# Shaping a minibinder against a DUF3024 protein

Our target was a DUF3024 domain-containing protein from Bacteroidota. The site lay mostly on a helical stretch near its N-terminus, where hydrophobic side chains sat among glutamates, with a strand alongside.

The target sequence: MALEFENEIEIIEVMEGYLINSRPPEEVRNQVDINYKIESQSIIIFEIRPVWDNPSEKMEYNVAKATFVKTENKWKVYWFKSDMKWHTYKPNEKVNNLKEFVKIIEEDKYNCFRG

The starting minibinder, 79 residues long: LREQVLDFLRKFMKRQGLKAFTNEKSFNEFRYVFNKYGSAETVVDFIREKLKNYPPEFAKSIEKLERVVIRLIELLKSR

Modelled complex:
Amino acid sequence: MALEFENEIEIIEVMEGYLINSRPPEEVRNQVDINYKIESQSIIIFEIRPVWDNPSEKMEYNVAKATFVKTENKWKVYWFKSDMKWHTYKPNEKVNNLKEFVKIIEEDKYNCFRG
Amino acid sequence: LREQVLDFLRKFMKRQGLKAFTNEKSFNEFRYVFNKYGSAETVVDFIREKLKNYPPEFAKSIEKLERVVIRLIELLKSR
């Protein structure tokens, strides 16, 4: 099974640590925020911004994805391009663990993740 | 599954230095609240009350605990 319950606990710890370090200051979070979600075998990082013509509504904008590949025990890394599709993150297509994934997002060496 | 989450949270609280939850009695109070109530809001309110007088250097650890608890309760509901 790609995402066991115990693995999901560890994933939550890593991703919540990422958010604590990377979320905008509280006073600007009504204009821009970030979060993550777990979908099946994937961890998706997304940005939250108000809808421009209805500021009381929020929209989620995909940023990055890590998908667990059980046969390799690795995570495949994707980024979300302006074409509204997931693309393999060529500089580091696979990482060994989620700590490496979040480090890539935090560093954003190639401006793929709106950093 | 619920006891796995509680075991993790006990260790997590110790790693964060949250002494309000580190002894058996205080952790058993948390366990009771966690098991008795079905909502993350109630459990988070309990955490906030227990830690309300903590010094500011713990603010990130407290926020992390609250968020981790919320996600773990969501995880338990999905399973």
């Amino acid at each position: 099974m790609a995402l066991e319950f115990e693995n999901e606990i560890e994933i939550i710890e890593v991703m919540e640590g990422y958010l604590i370090n990377s979320r905008p200051p509280e006073e600007v979070r009504n204009q821009v925020d970030i979060n993550y979600k777990i979908e099946s075998q994937s961890i998706i990082i997304f940005e939250i911004r108000p809808v421009w013509d209805n500021p009381s509504e929020k929209m989620e904008y995909n940023v990055a994805k890590a998908t667990f590949v059980k046969t390799e025990n690795k995570w495949k890394v994707y980024w979300f391009k302006s074409d509204m599709k997931w693309h393999t993150y060529k500089p580091n297509e696979k990482v060994n663990n989620l700590k490496e994934f979040v480090k890539i997002i935090e560093e954003d060496k190639y401006n793929c993740f709106r950093g | 599954l619920r006891e796995q989450v509680l075991d993790f949270l006990r260790k997590f609280m110790k790693r964060q230095g949250l002494k309000a939850f580190t002894n058996e009695k205080s952790f058993n109070e948390f366990r009771y609240v966690f098991n008795k109530y079905g909502s993350a809001e109630t459990v988070v309110d309990f955490i906030r009350e227990k830690l309300k007088n903590y010094p500011p250097e713990f603010a990130k650890s407290i926020e992390k605990l609250e968020r981790v608890v919320i996600r773990l309760i969501e995880l338990l509901k999905s399973r």

Every structure and every effect on binding described here came from computation, not from experiment.

Let's get our bearings. Binder helix 1 lay against target F5, I9 and E13, while binder helix 4 ran from target I20, past E16 and I12, to F5. Each trial mutated the best design so far, which I'll call the incumbent.

## 1. F8G and R67N

We began with F8G and R67N, and the design ranked far lower. In helix 1, binder F8 had rested on target I9 and E13. In helix 4, R67 had formed a salt bridge with target E16 and a hydrogen bond to N35. The variant could not be placed reliably on the target. Losing the ring, putting flexible glycine in a helix or removing the charge could each have hurt.

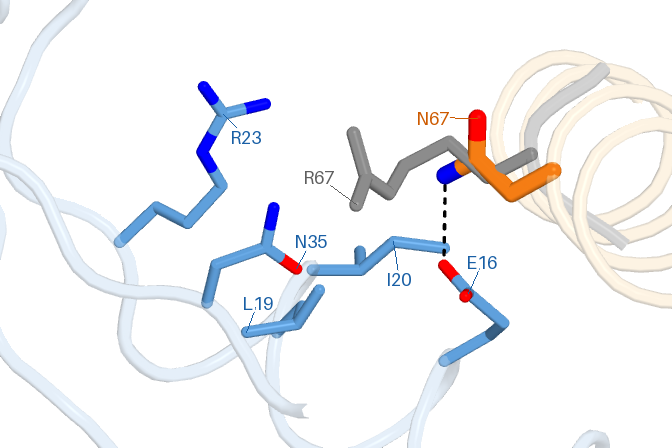
Binder R67N, with the old side chain in gray, the new one in orange, and target E16, L19, I20, R23 and N35 in blue. In every panel, a dashed line is a polar contact in that particular model; the text counts only contacts that most of the models share.

## 2. Q4I

Q4I ranked higher and became the incumbent. This helix 1 position touched target F5 both before and after, while elsewhere binder L72 lost contact with target I12. My inference is that a branched hydrocarbon suited the phenylalanine ring better than a polar amide did.

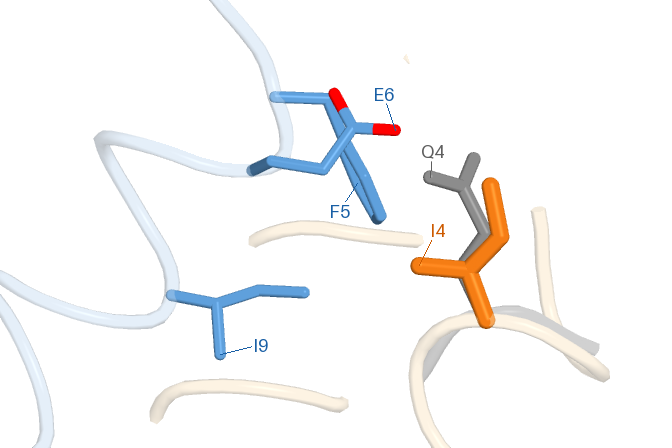
Binder Q4I beside target F5, E6 and I9.

## 3. E63L and K64Y

With E63L and K64Y in helix 4, the modelled interaction got stronger, and both were carried forward. Binder L63 met target I20 as the glutamate had, but with a nonpolar surface. Y64 kept the lysine's contacts with target E13, G17 and I20, reached E16, and hydrogen-bonded to the E13 backbone. Binder R67 also no longer sat near the like charge of target R23. Any of these changes may have helped, so neither mutation gets sole credit.

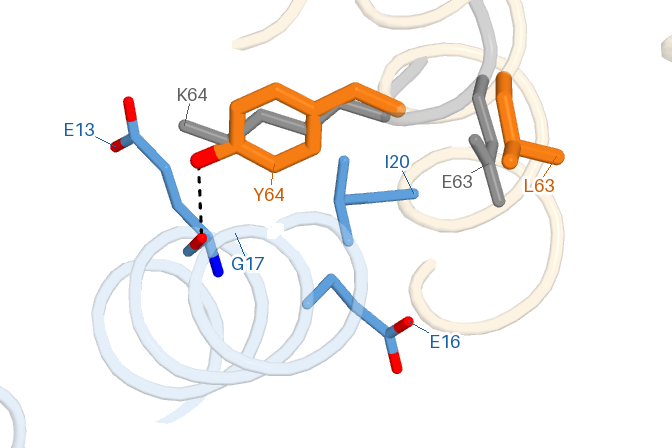
Binder K64Y and E63L with target E13, E16, G17 and I20.

## 4. V5L, R15P and L75I

Next came V5L, R15P and L75I, which ranked far worse. Binder V5 had touched target F5, R15 had paired with target E13, and L75 had nestled among target F5, E8 and I12. No dependable model of the complex emerged. You might suspect the proline, which removed a salt-bridging side chain and could distort helix 1, but it was never tested alone.

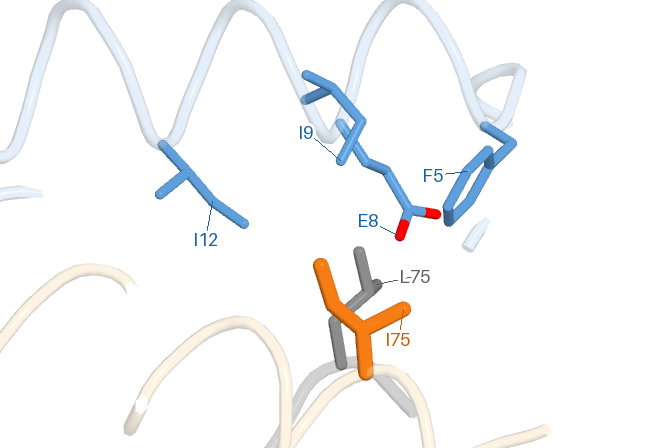
Binder L75I with target F5, E8, I9 and I12.

## 5. V5F, F8A and V68Y

V5F, F8A and V68Y made the modelled interaction much weaker. The binder's new phenylalanine kept target F5 and added I9, but A8 only grazed I9 and lost E13. Binder Y68 stayed on target I12 and traded E16 for E13, making a hydrogen bond there.

Farther along, binder R71 stopped packing against target Y36, L76 left target F5, and R79 lost its hydrogen bond to the target L3 backbone. Perhaps the redistributed bulk unsettled helix 4. Notice that new contacts did not guarantee a better design.

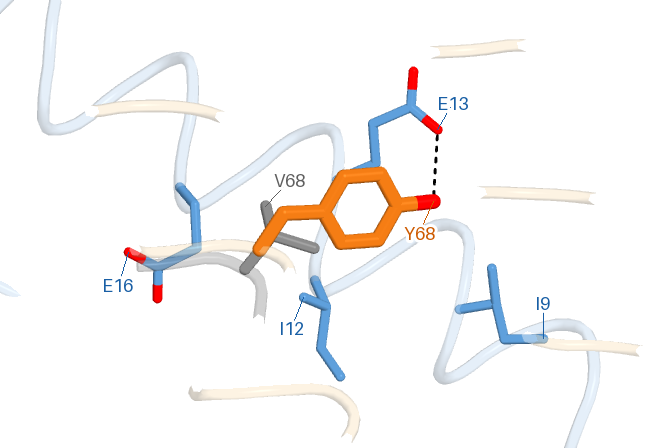
Binder V68Y among target I9, I12, E13 and E16.

## 6. G38F

G38F left the ranking about the same, so the incumbent stayed. Neither residue at this binder loop position made lasting contact with the target, so the ring presumably had nothing to offer the interface.

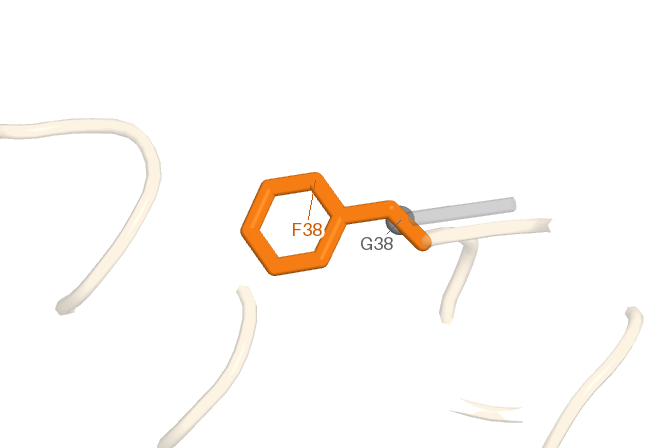
Binder G38F, with no target residue close enough to draw.

## 7. R31K and G38F

Pairing R31K with G38F made no real difference, and neither was kept. The helix 2 mutation preserved a positive charge, and both positions lacked a steady target partner before and after.

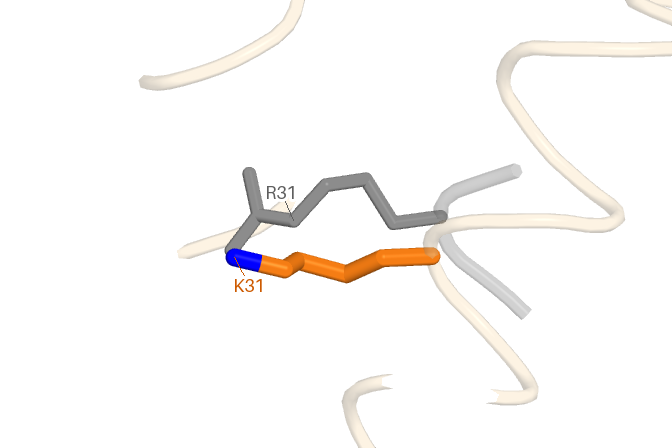
Binder R31K, with no target residue within drawing range.

## 8. L1F, L72Y and R79H

L1F, L72Y and R79H ranked roughly level with the incumbent and were set aside. Binder F1 touched target F5 as leucine had. Y72 kept target I9, hydrogen-bonded to its backbone and reached I12, which binder V68 lost. H79 stayed on target F5 but gave up the salt bridge to E8 and the hydrogen bond to the L3 backbone. Gains and losses may have cancelled.

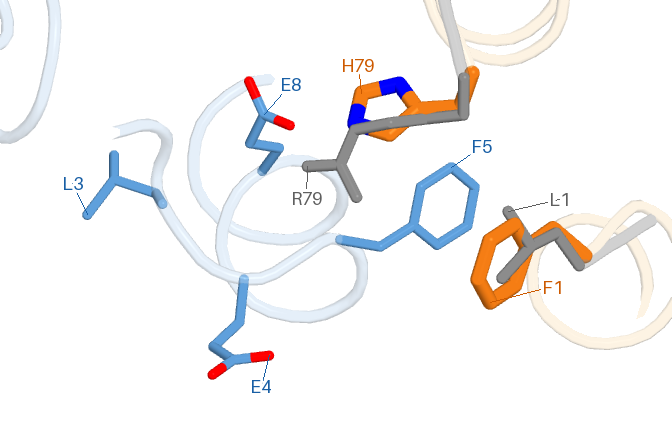
Binder R79H and L1F near target L3, E4, F5 and E8.

## 9. R15N and V68R

After R15N and V68R, the design ranked far lower. Its placement on the target was uncertain, so we can reason only from the old contacts. Asparagine could not reproduce binder R15's salt bridge to target E13. V68 had sat against target I12 and E16, and a long, charged arginine may have fitted poorly there despite the nearby glutamates.

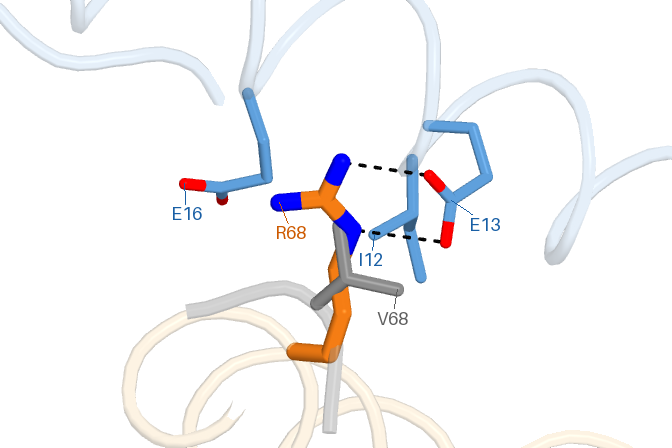
Binder V68R with target I12, E13 and E16.

## 10. R71A and L75M

With R71A and L75M, the modelled interaction was essentially unchanged, and the incumbent held. Binder A71 kept only target I12, giving up the salt bridge to E16 and the hydrogen bond to Y36. M75 preserved the contacts with target F5, E8 and I12. Binder R67 gained target I20 but also approached the positive R23. The contacts don't clearly explain why losing so much cost so little.

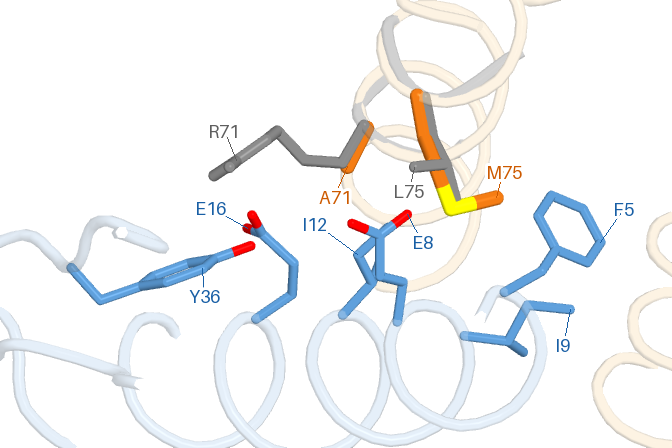
Binder L75M and R71A with target F5, E8, I9, I12, E16 and Y36.

## 11. N23D

N23D ranked about the same and was not adopted. It added a negative charge to a binder loop, at a position that had no steady hold on the target with either side chain.

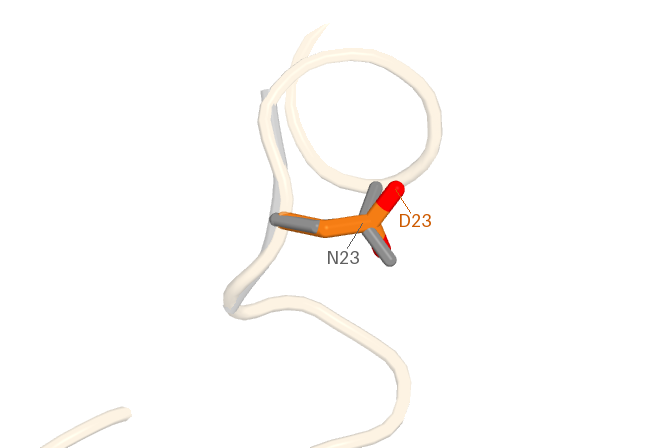
Binder N23D, with no target residue near enough to appear.

## 12. L72E

L72E, on its own, ranked far worse. In helix 4, binder L72 had leaned on target I9, and the variant yielded no trustworthy arrangement of the complex. Since tyrosine had been tolerated here alongside other mutations, charge seems the likely problem: a carboxylate is costly to bury against isoleucine, especially on an acidic surface.

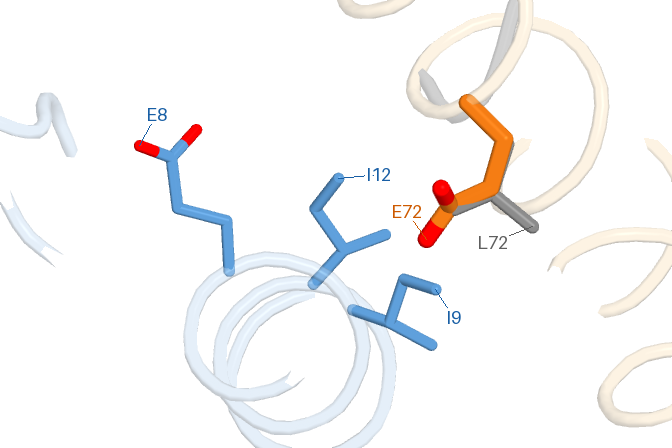
Binder L72E, laid onto the earlier design's pose, with target E8, I9 and I12.

## 13. R15V, V68I and L76H

The modelled interaction got weaker with R15V, V68I and L76H. Binder V15 lost the salt bridge to target E13, and H76 no longer held target F5. I68 kept target E16 but shifted from I12 to E13, while binder F12 lost E13. Thinner contact on both helices plausibly explained the decline, though we can't divide the blame.

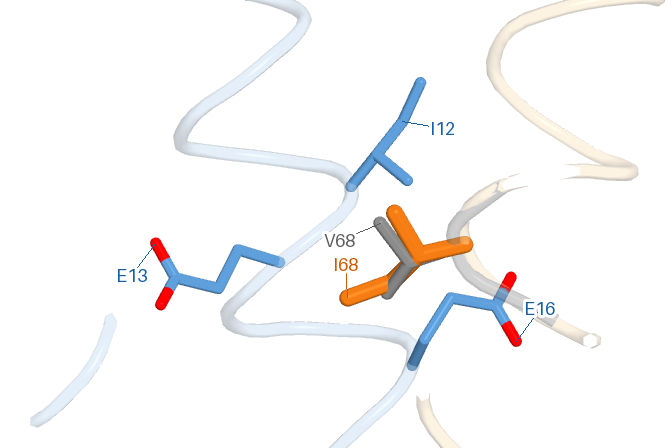
Binder V68I beside target I12, E13 and E16.

## 14. F8S, R71S and L75N

The combination of F8S, R71S and L75N ranked far lower. Between them, the old binder residues had covered target F5, I9 and I12, and R71 had also bonded to target E16 and Y36. The variant had no reliable position on the target, probably because small polar side chains made poor partners for that hydrophobic strip.

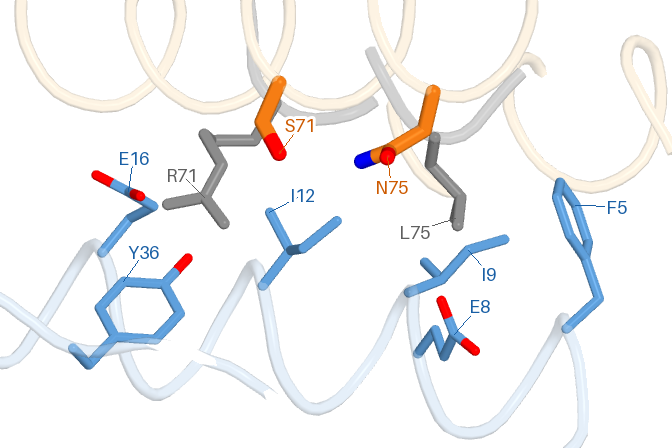
Binder L75N and R71S, laid onto the earlier design's pose, with target F5, E8, I9, I12, E16 and Y36.

## 15. K19S, Y64H and R79Q

K19S, Y64H and R79Q ranked better, and all three entered the incumbent. Binder loop position 19 had no steady target contact either way. H64 no longer packed against target E13, but kept the hydrogen bond to its backbone, added one to the G17 backbone, and still touched E16, G17 and I20. Q79 retained target F5 while losing the bonds to E8 and L3. Binder V68 also lost target E16, and R71 its packing against target Y36.

Histidine's extra hydrogen bond is an appealing explanation, but no variant isolated it.

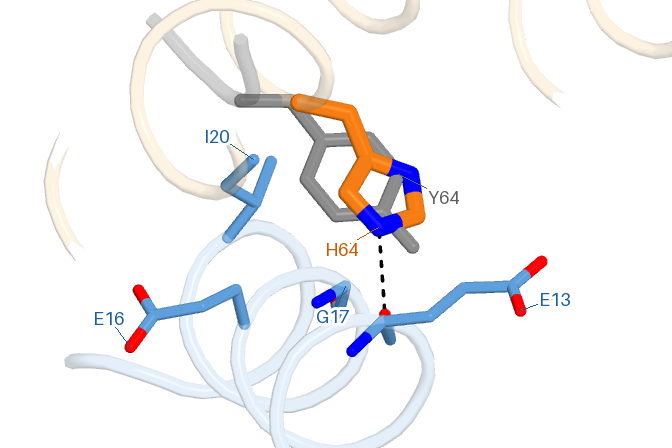
Binder Y64H with target E13, E16, G17 and I20.

## 16. I4K, S39D and A59Y

I4K, S39D and A59Y produced no appreciable change in rank and were not kept. Binder K4 still lay against target F5 and added a salt bridge to E6. Positions 39, in a loop, and 59, in helix 4, made no steady contact before or after. Lysine's hydrocarbon stem and charge pairing may together have stood in for isoleucine.

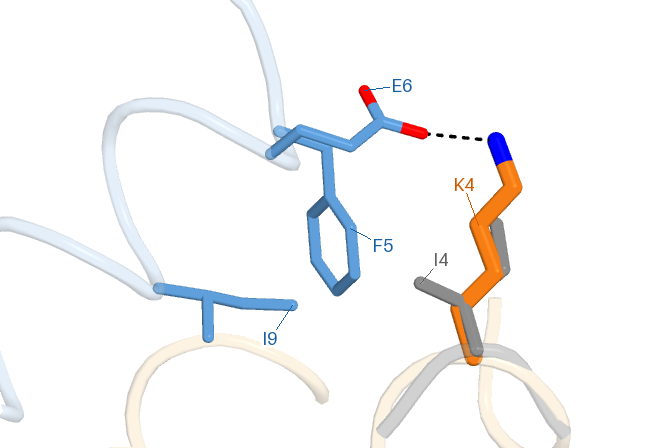
Binder I4K beside target F5, E6 and I9.

## What this target wanted

The best design came from trial 15. It carried Q4I, K19S, E63L, K64H and R79Q, ranked far higher than the start, and had a confidently predicted interface.

Its sequence: LREIVLDFLRKFMKRQGLSAFTNEKSFNEFRYVFNKYGSAETVVDFIREKLKNYPPEFAKSILHLERVVIRLIELLKSQ

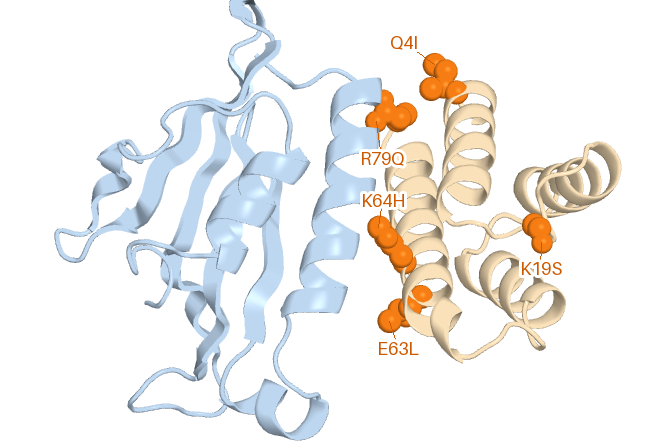
The final complex, with the target in pale blue, the binder in pale orange, and side chains that differ from the start as orange spheres.

So what should you take away? The predictions favored nonpolar cover for target F5, I9 and I12. Binder L1, I4, V5, L75 and L76 gathered around target F5, while binder F8, V68, L72 and L75 covered the two isoleucines. Near target G17 and I20, the favored designs had leucine at binder 63 and, at 64, a ring able to hydrogen-bond to the target backbone.

Beside that strip, binder R15 paired with target E13, and binder R67 and R71 with target E16. Every design that replaced F8, R15 or V68 ranked lower, though always with other mutations present. Some salt bridges looked dispensable, since those of binder R71 and R79 were each lost in combinations that did no harm. Mutations made only away from the interface changed little.

Above all, the predictions favored keeping both binder helices intact and their hydrophobic contacts filled. They argued directly against a negative charge at binder 72 and, more tentatively, against small residues at 8, bulky ones at 68, and glycine or proline within the contact helices.